Substitutions in a minibinder directed at IlvY

IlvY is a bacterial DNA-binding transcriptional regulator, and the sequence used here may represent a single domain. The site is a largely helical surface that mixes leucines with polar and charged residues, and a 93-residue minibinder lays its strands across it. Every structure and every effect on binding reported here is a computational prediction, not an experimental measurement.

Target sequence: MDLRDLKTFLHLAESRHFGRSARAMHVSPSTLSRQIQRLEEDLGQPLFVRDNRTVTLTEAGEELRVFAQQTLLQYQQLRHTIDQQGRRSLVNYISSAR

Starting binder: MVKEELKEFLRENYPDAEISEEENSLFAKVGKNGVLLFLDSDDIMVVMKADNNYRTINFHKGKPTPGSKRISIKNSEEFLEKLKEVVREVLSQ

In silico complex, binder last:
């Protein structure tokens, strides 16, 4: 399970349409299906109700949706923090290099 | 285009925002409120935190959806203004 899998899942959870999400994420429908299967295997639970007519989240799917939102936002906060530390470290290095 | 316009909007309206950028995404945070925009698709997906609430919205490019409120995505200017409205709603809390 990686951040791209969470992003793709979240898009599908909001769009409720496999074809639209596959196109939007620039992947084939089979690639999207494998990404969802990977998440289901990792969690040991189906994320979508088995209904060929609808794309509807299970309880586990709803939990993952919230987790994906939190994780994607927290990852960006982490990246911002690390970028600031890198800039601060470079400034300190330049200042100390007499 | 859309990313650069949003960055300018953020700099002008939220000078103290924490901003992070990748090739196809833009993140901005003010206090406890944040938005993450994924800009690498035909749909722009916006993941948002307002206080303790998380939401996600997918914005469509293309023809208006029948029966919906008039969300016109026929031109980039209307699309961009709608994105700015959502960002403002979240970050101005």
């Amino acid at each position: 399970m990686d951040l791209r899998d969470l992003k793709t899942f979240l898009h599908l959870a909001e769009s409720r349409h496999f074809g639209r999400s596959a196109r939007a994420m620039h992947v084939s429908p089979s690639t999207l299906s494998r990404q969802i299967q990977r998440l289901e295997e990792d969690l040991g639970q189906p994320l979508f109700v088995r209904d060929n007519r609808t794309v509807t989240l299970t309880e586990a799917g709803e939990e993952l949706r919230v987790f994906a939102q939190q994780t994607l936002l927290q990852y960006q906060q982490l990246r911002h923090t690390i970028d600031q530390q890198g800039r601060r470290s470079l400034v300190n290095y330049i200042s100390s290099a007499r | 285009m859309v990313k650069e316009e949003l960055k300018e909007f953020l700099r002008e309206n939220y000078p103290d925002a924490e901003i992070s950028e990748e090739e196809n995404s833009l993140f901005a945070k003010v206090g406890k409120n944040g938005v993450l925009l994924f800009l690498d698709s035909d749909d722009i997906m916006v993941v948002m935190k307002a206080d303790n609430n998380y939401r996600t919205i997918n914005f469509h490019k293309g023809k208006p959806t029948p029966g919906s409120k008039r969300i016109s995505i026929k031109n980039s200017e209307e699309f961009l203004e709608k994105l700015k409205e959502v960002v403002r709603e979240v970050l101005s809390q």

Each design is compared with the parent, the best binder so far, and its substitutions are carried forward only where stated.

The first design carries N58D, at a strand position where the binder's asparagine rests against target Glu14. It is expected to be a much weaker binder. Asp58 only grazes target His11 and Glu14, probably because its negative charge is repelled by the glutamate.

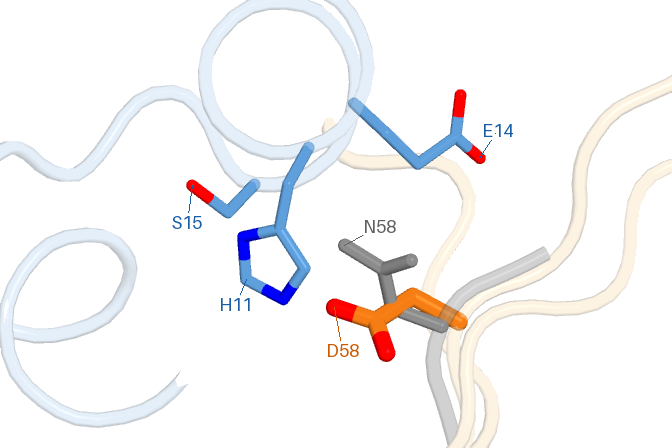
N58D near target His11, Glu14 and Ser15, with the old side chain gray, the new one orange and target residues blue. The close-ups each come from a single predicted structure, whose polar contacts are dashed; only those that persist from model to model count as bonds in the text.

L36I and T56P alter two strands. Binder Leu36 contacts target Leu72 and Gln76, while Thr56 touches target Leu10 and Glu14 and hydrogen-bonds to Gln69. The calculation strongly disfavors the pair. The binder shifts, with Ile36 meeting target Leu73 and Pro56 making no lasting contact. Proline lacks a backbone amide hydrogen and may distort the strand.

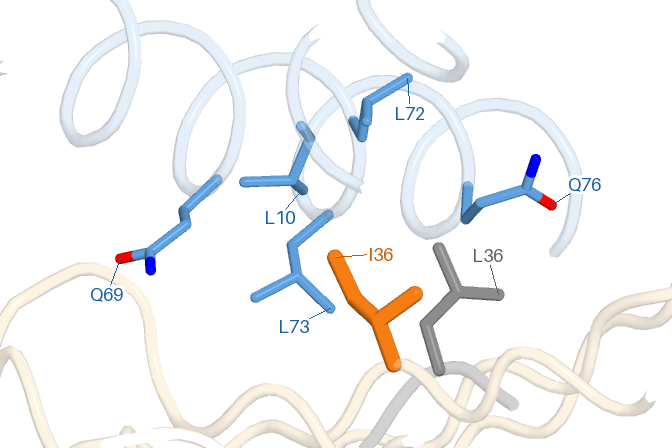
L36I with target Leu10, Gln69, Leu72, Leu73 and Gln76.

F27D and K29F replace a phenylalanine lying against target Leu73, Gln76 and Gln77 and a lysine on the same strand touching target Gln77. The combination is predicted to be tolerated, with little net change. Binder Asp27 hydrogen-bonds to target Gln76 and His80, and Phe29 covers target Leu73, Gln76, Gln77 and His80. The new ring plausibly compensates for the lost one.

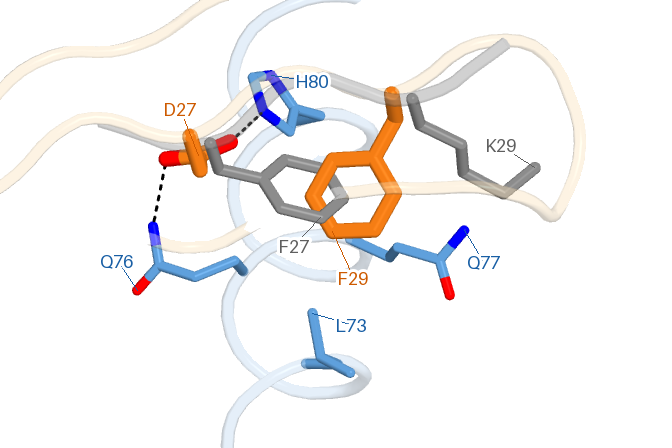
F27D and K29F with target Leu73, Gln76, Gln77 and His80.

F38Q changes a strand residue whose ring contacts target Lys7 and Leu72. This design is predicted to bind more weakly. The glutamine still reaches the lysine but not the leucine, suggesting that the ring supplies useful nonpolar contact.

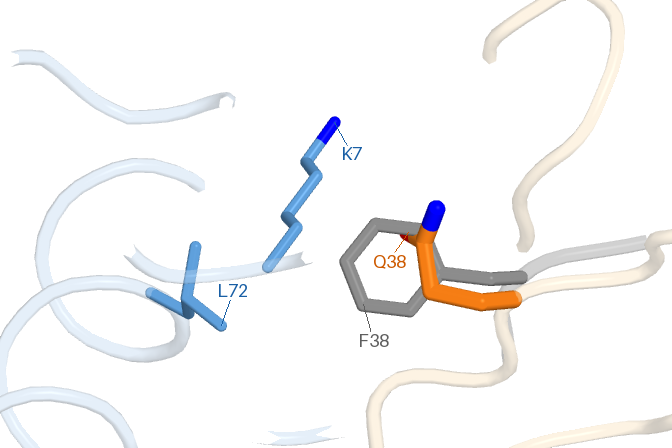
F38Q with target Lys7 and Leu72.

R55N and T56K change adjacent binder residues: Arg55 brushes target Gln69, and Thr56 sits among target Leu10, Glu14 and Gln69. By the model, the design is far less likely to bind. It cannot be placed reliably on the target, so its contacts are unknown. Lysine may be too long for position 56, although either substitution could be responsible.

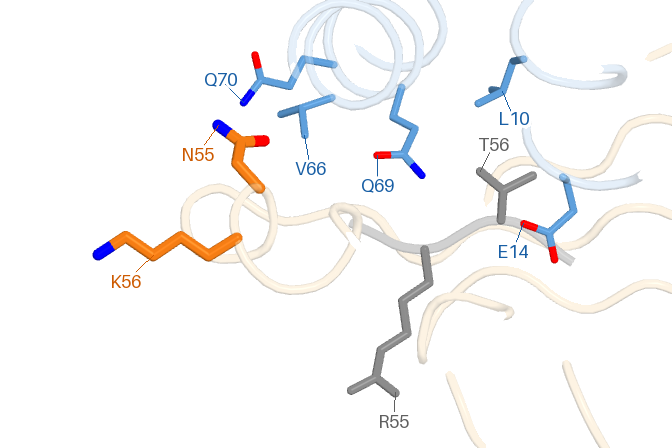
T56K and R55N laid onto the parent's pose, with target Leu10, Glu14, Val66, Gln69 and Gln70.

S41F and V47M enlarge a loop serine beside target Ala24 and a strand valine against target Leu10, Gln69 and Leu73. Together they are predicted to be very damaging. Yet Phe41 adds contacts with target His11 and Met25, Met47 adds target Leu72, and binder Asp42 gains hydrogen bonds. Although binder Ile19 loses its backbone hydrogen bond to target His80, the contacts do not readily explain the result.

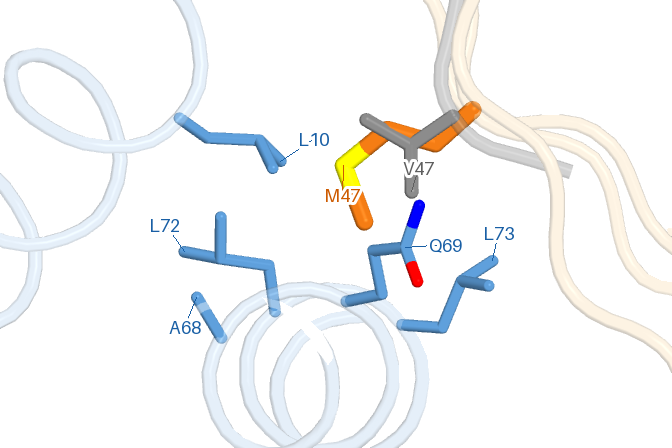
V47M with target Leu10, Ala68, Gln69, Leu72 and Leu73.

L36K and R55K put lysines in place of the leucine touching target Leu72 and Gln76 and the arginine skimming target Gln69. Much weaker binding is predicted. Lys55 remains as peripheral as the arginine, whereas Lys36 loses target Leu72. Introducing a charge beside this nonpolar patch is the likelier cause.

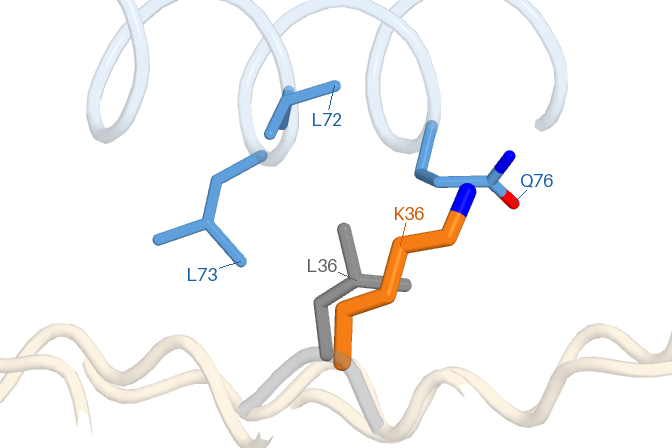
L36K with target Leu72, Leu73 and Gln76.

F27W enlarges the ring that lies on target Leu73, Gln76 and Gln77. The design is expected to be a stronger binder and becomes the parent. Trp27 exchanges target Leu73 for His80, while binder Ser20 and Lys29 gain hydrogen bonds to target His80 and Gln77, respectively. The broader indole seems to suit this stretch of helix. The bond from binder Ile19 to target His80 is lost here too, so it appears dispensable.

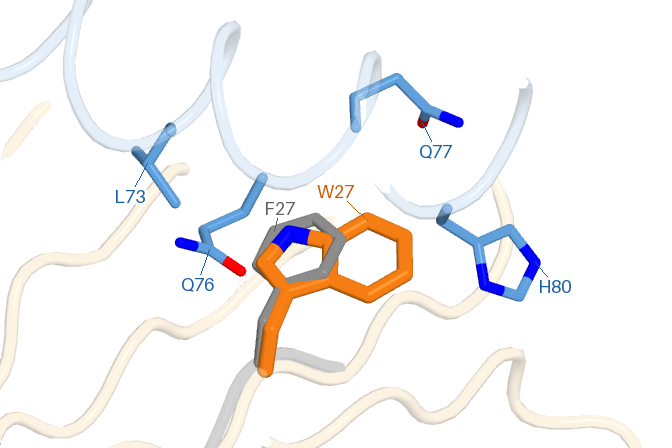
F27W with target Leu73, Gln76, Gln77 and His80.

T56I and S68A each remove a hydroxyl, from the threonine bonded to target Gln69 and from a loop serine at the fringe of target Glu14 and Ser15. The calculation heavily disfavors this design and finds no dependable arrangement of the complex. A larger, nonpolar residue at position 56 may fit poorly between polar neighbors, but its effect is not isolated.

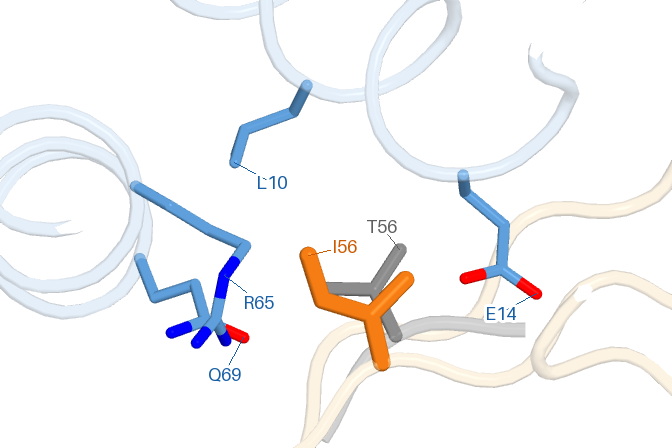
T56I with target Leu10, Glu14, Arg65 and Gln69.

S41N and V47F replace the serine next to target Ala24 and the valine that now touches target Gln69 and Leu73. The model makes binding far less likely. No trustworthy binding geometry emerges, perhaps because a phenyl ring at central position 47 holds the sheet away from the target.

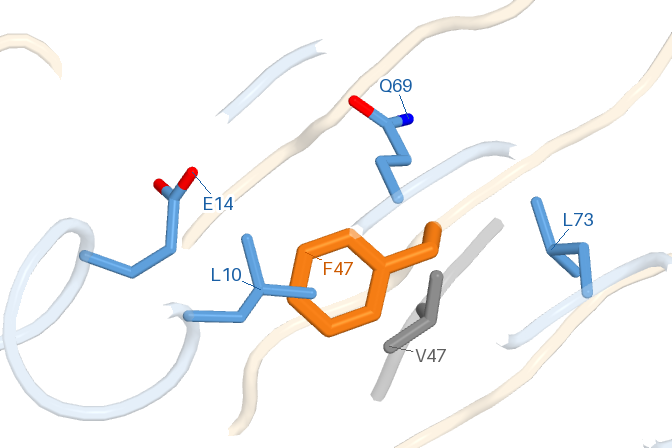
V47F with target Leu10, Glu14, Gln69 and Leu73.

E22Q neutralizes a glutamate on the first strand that forms a salt bridge with target Arg79. Predicted binding is essentially unchanged. Gln22 stays against the arginine and hydrogen-bonds to both it and target Gln76, which may offset the lost charge pairing.

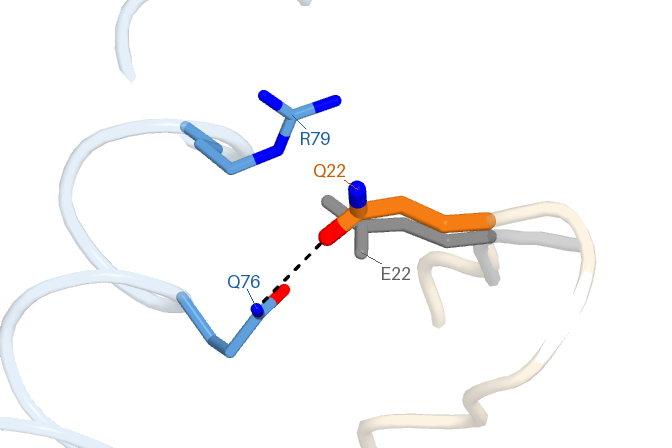
E22Q with target Gln76 and Arg79.

L36I is next paired with D43N. Binder Leu36 contacts target Leu72 and Gln76, and loop residue Asp43 hydrogen-bonds to target His11 and touches Ala24. The result is expected to be a weaker binder. Ile36 trades target Leu72 for Leu73, and Asn43 loses the histidine bond. Either loss could account for the decline.

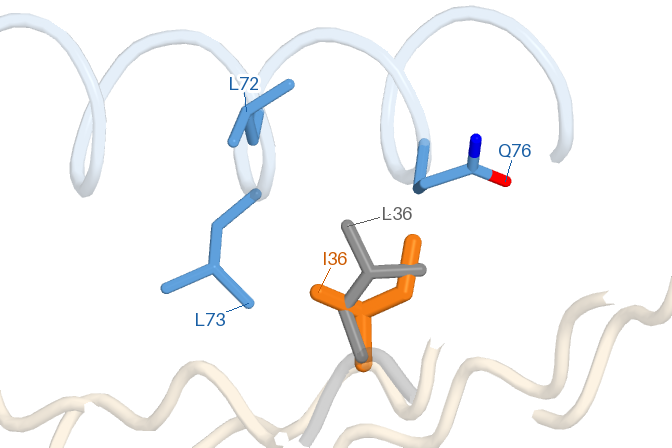
L36I with target Leu72, Leu73 and Gln76.

Another design combines L36I with S68V, changing the same leucine and the serine that lightly touches target Glu14 and Ser15. It is disfavored by the calculation. Val68 only skims target Ser15 and Arg16, and Ile36 again gives up target Leu72 for Leu73. This recurring shift suggests that side-chain shape matters at position 36, since isoleucine branches closer to the backbone than leucine.

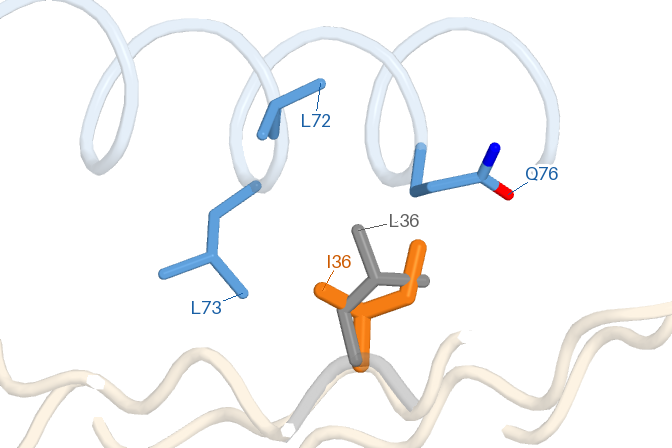
L36I beside target Leu72, Leu73 and Gln76.

F38N and D43N replace the ring against target Lys7 and Leu72 and the aspartate bonded to target His11. The design is predicted to bind much more weakly. Both the leucine contact and the histidine bond vanish, and their costs may add up.

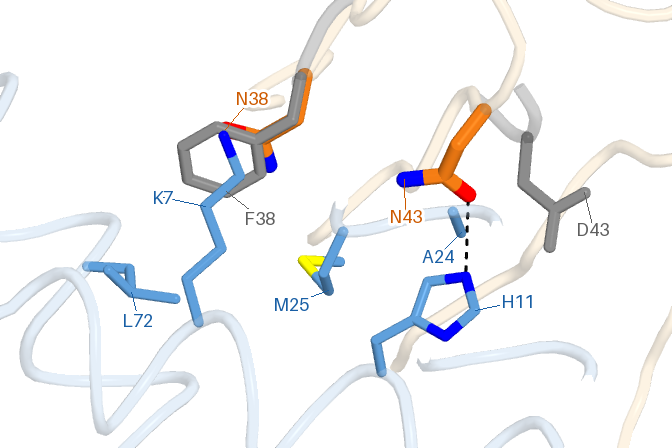
D43N and F38N with target Lys7, His11, Ala24, Met25 and Leu72.

D43G, made alone, removes the side chain that engages target His11 and Ala24. It is predicted to be damaging. Gly43 has no persistent contact with the target, which suggests that the aspartate anchors this loop, although added flexibility could also contribute.

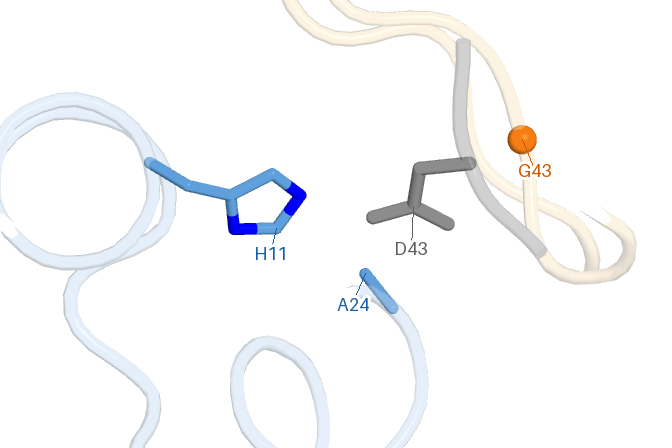
D43G with target His11 and Ala24.

T56S and K69N shorten the threonine among target Leu10, Glu14 and Gln69 and a loop lysine that scarcely reaches target Glu14. The pair is predicted to be advantageous, and both join F27W in the parent. Ser56 hydrogen-bonds to target Glu14 as well as Gln69. Binder Asn69 also bonds to that glutamate, including a backbone-to-backbone link. Fuller hydrogen bonding around the glutamate probably explains the gain, though neither substitution can be credited alone.

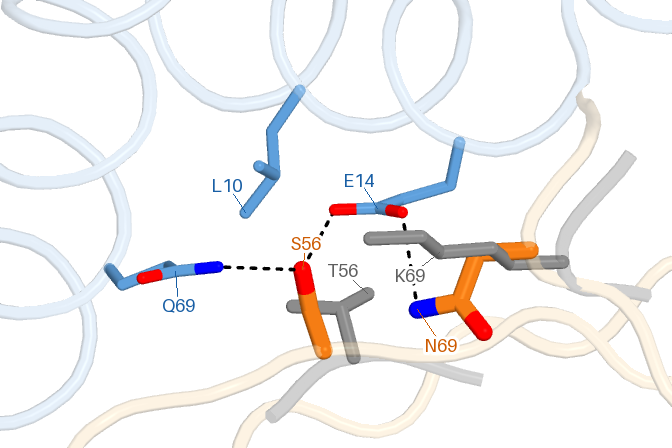
T56S and K69N with target Leu10, Glu14 and Gln69.

N58L comes with F79A. In the current parent, Asn58 touches target His11 and hydrogen-bonds to its backbone, while Phe79, in a binder helix, has no regular target contact. The design is predicted to bind more tightly and becomes the parent. Leu58 lies across target His11, Glu14 and Ser15, and binder Arg70 gains a hydrogen bond to the backbone of target Glu14. Ala79 stays off the interface, so packing by the leucine is the simpler explanation, but an indirect effect of F79A cannot be excluded.

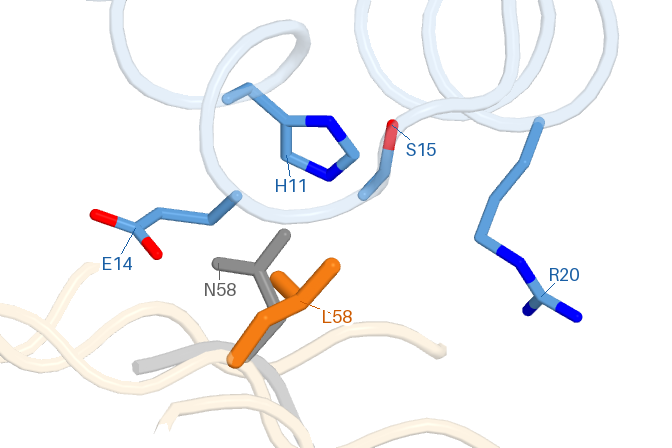
N58L with target His11, Glu14, Ser15 and Arg20.

W27Y and D43P replace the tryptophan on target Gln76, Gln77 and His80 and the aspartate that now both bonds to target His11 and forms a salt bridge with target Arg20. The calculation strongly disfavors the combination. Tyr27 contacts target Leu73 instead of His80, Pro43 keeps target His11 but loses Arg20, and binder Arg70 releases target Glu14 and Ser15. The penalty may be spread over all of these changes.

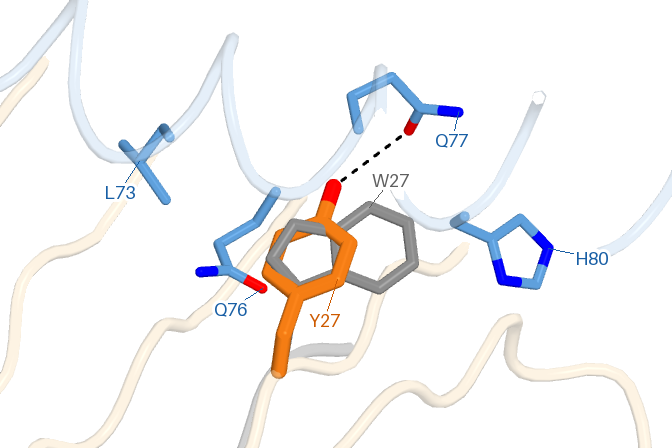
W27Y with target Leu73, Gln76, Gln77 and His80.

The best design overall carries F27W, T56S, N58L, K69N and F79A, and is expected to be a much stronger binder than the starting sequence. Its interface is modelled with confidence.

Final binder: MVKEELKEFLRENYPDAEISEEENSLWAKVGKNGVLLFLDSDDIMVVMKADNNYRSILFHKGKPTPGSNRISIKNSEEALEKLKEVVREVLSQ

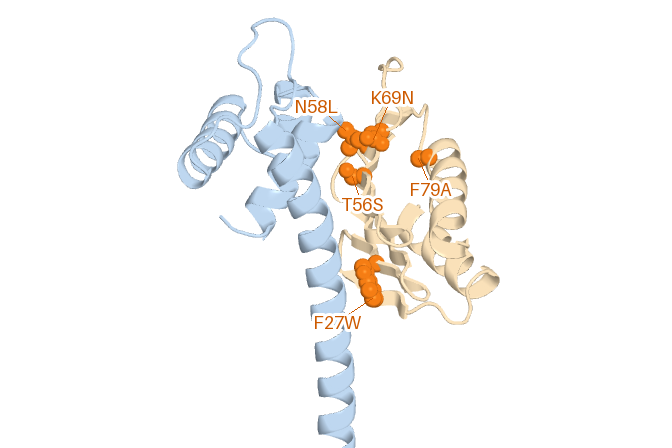
The final complex, with the target pale blue, the binder pale orange and side chains that differ from the start as orange spheres.

For this target, the predictions favor a nonpolar sheet center bordered by polar partners. Binder Leu36 and Phe38 cover target Leu72, Met45 meets target Leu10, and a compact Val47 joins Tyr54 against target Leu73. Near target Gln76, Gln77 and His80, the calculation favors an aromatic ring, with tryptophan at binder position 27 the best of those tried. Around target Glu14, it favors binder Ser56 together with Asn69 for hydrogen bonding, and Leu58, tested only alongside F79A, for packing. Aspartate at position 43 suits target His11 and Arg20, whereas position 22 accepts glutamate or glutamine opposite target Arg79.

The predictions argue against a negative charge at binder position 58, a polar amide at 38 and removal of the aspartate at 43. On the less direct evidence of paired substitutions, they also disfavor lysine or isoleucine at 36, larger residues at 47, and proline or anything bulkier than threonine at 56.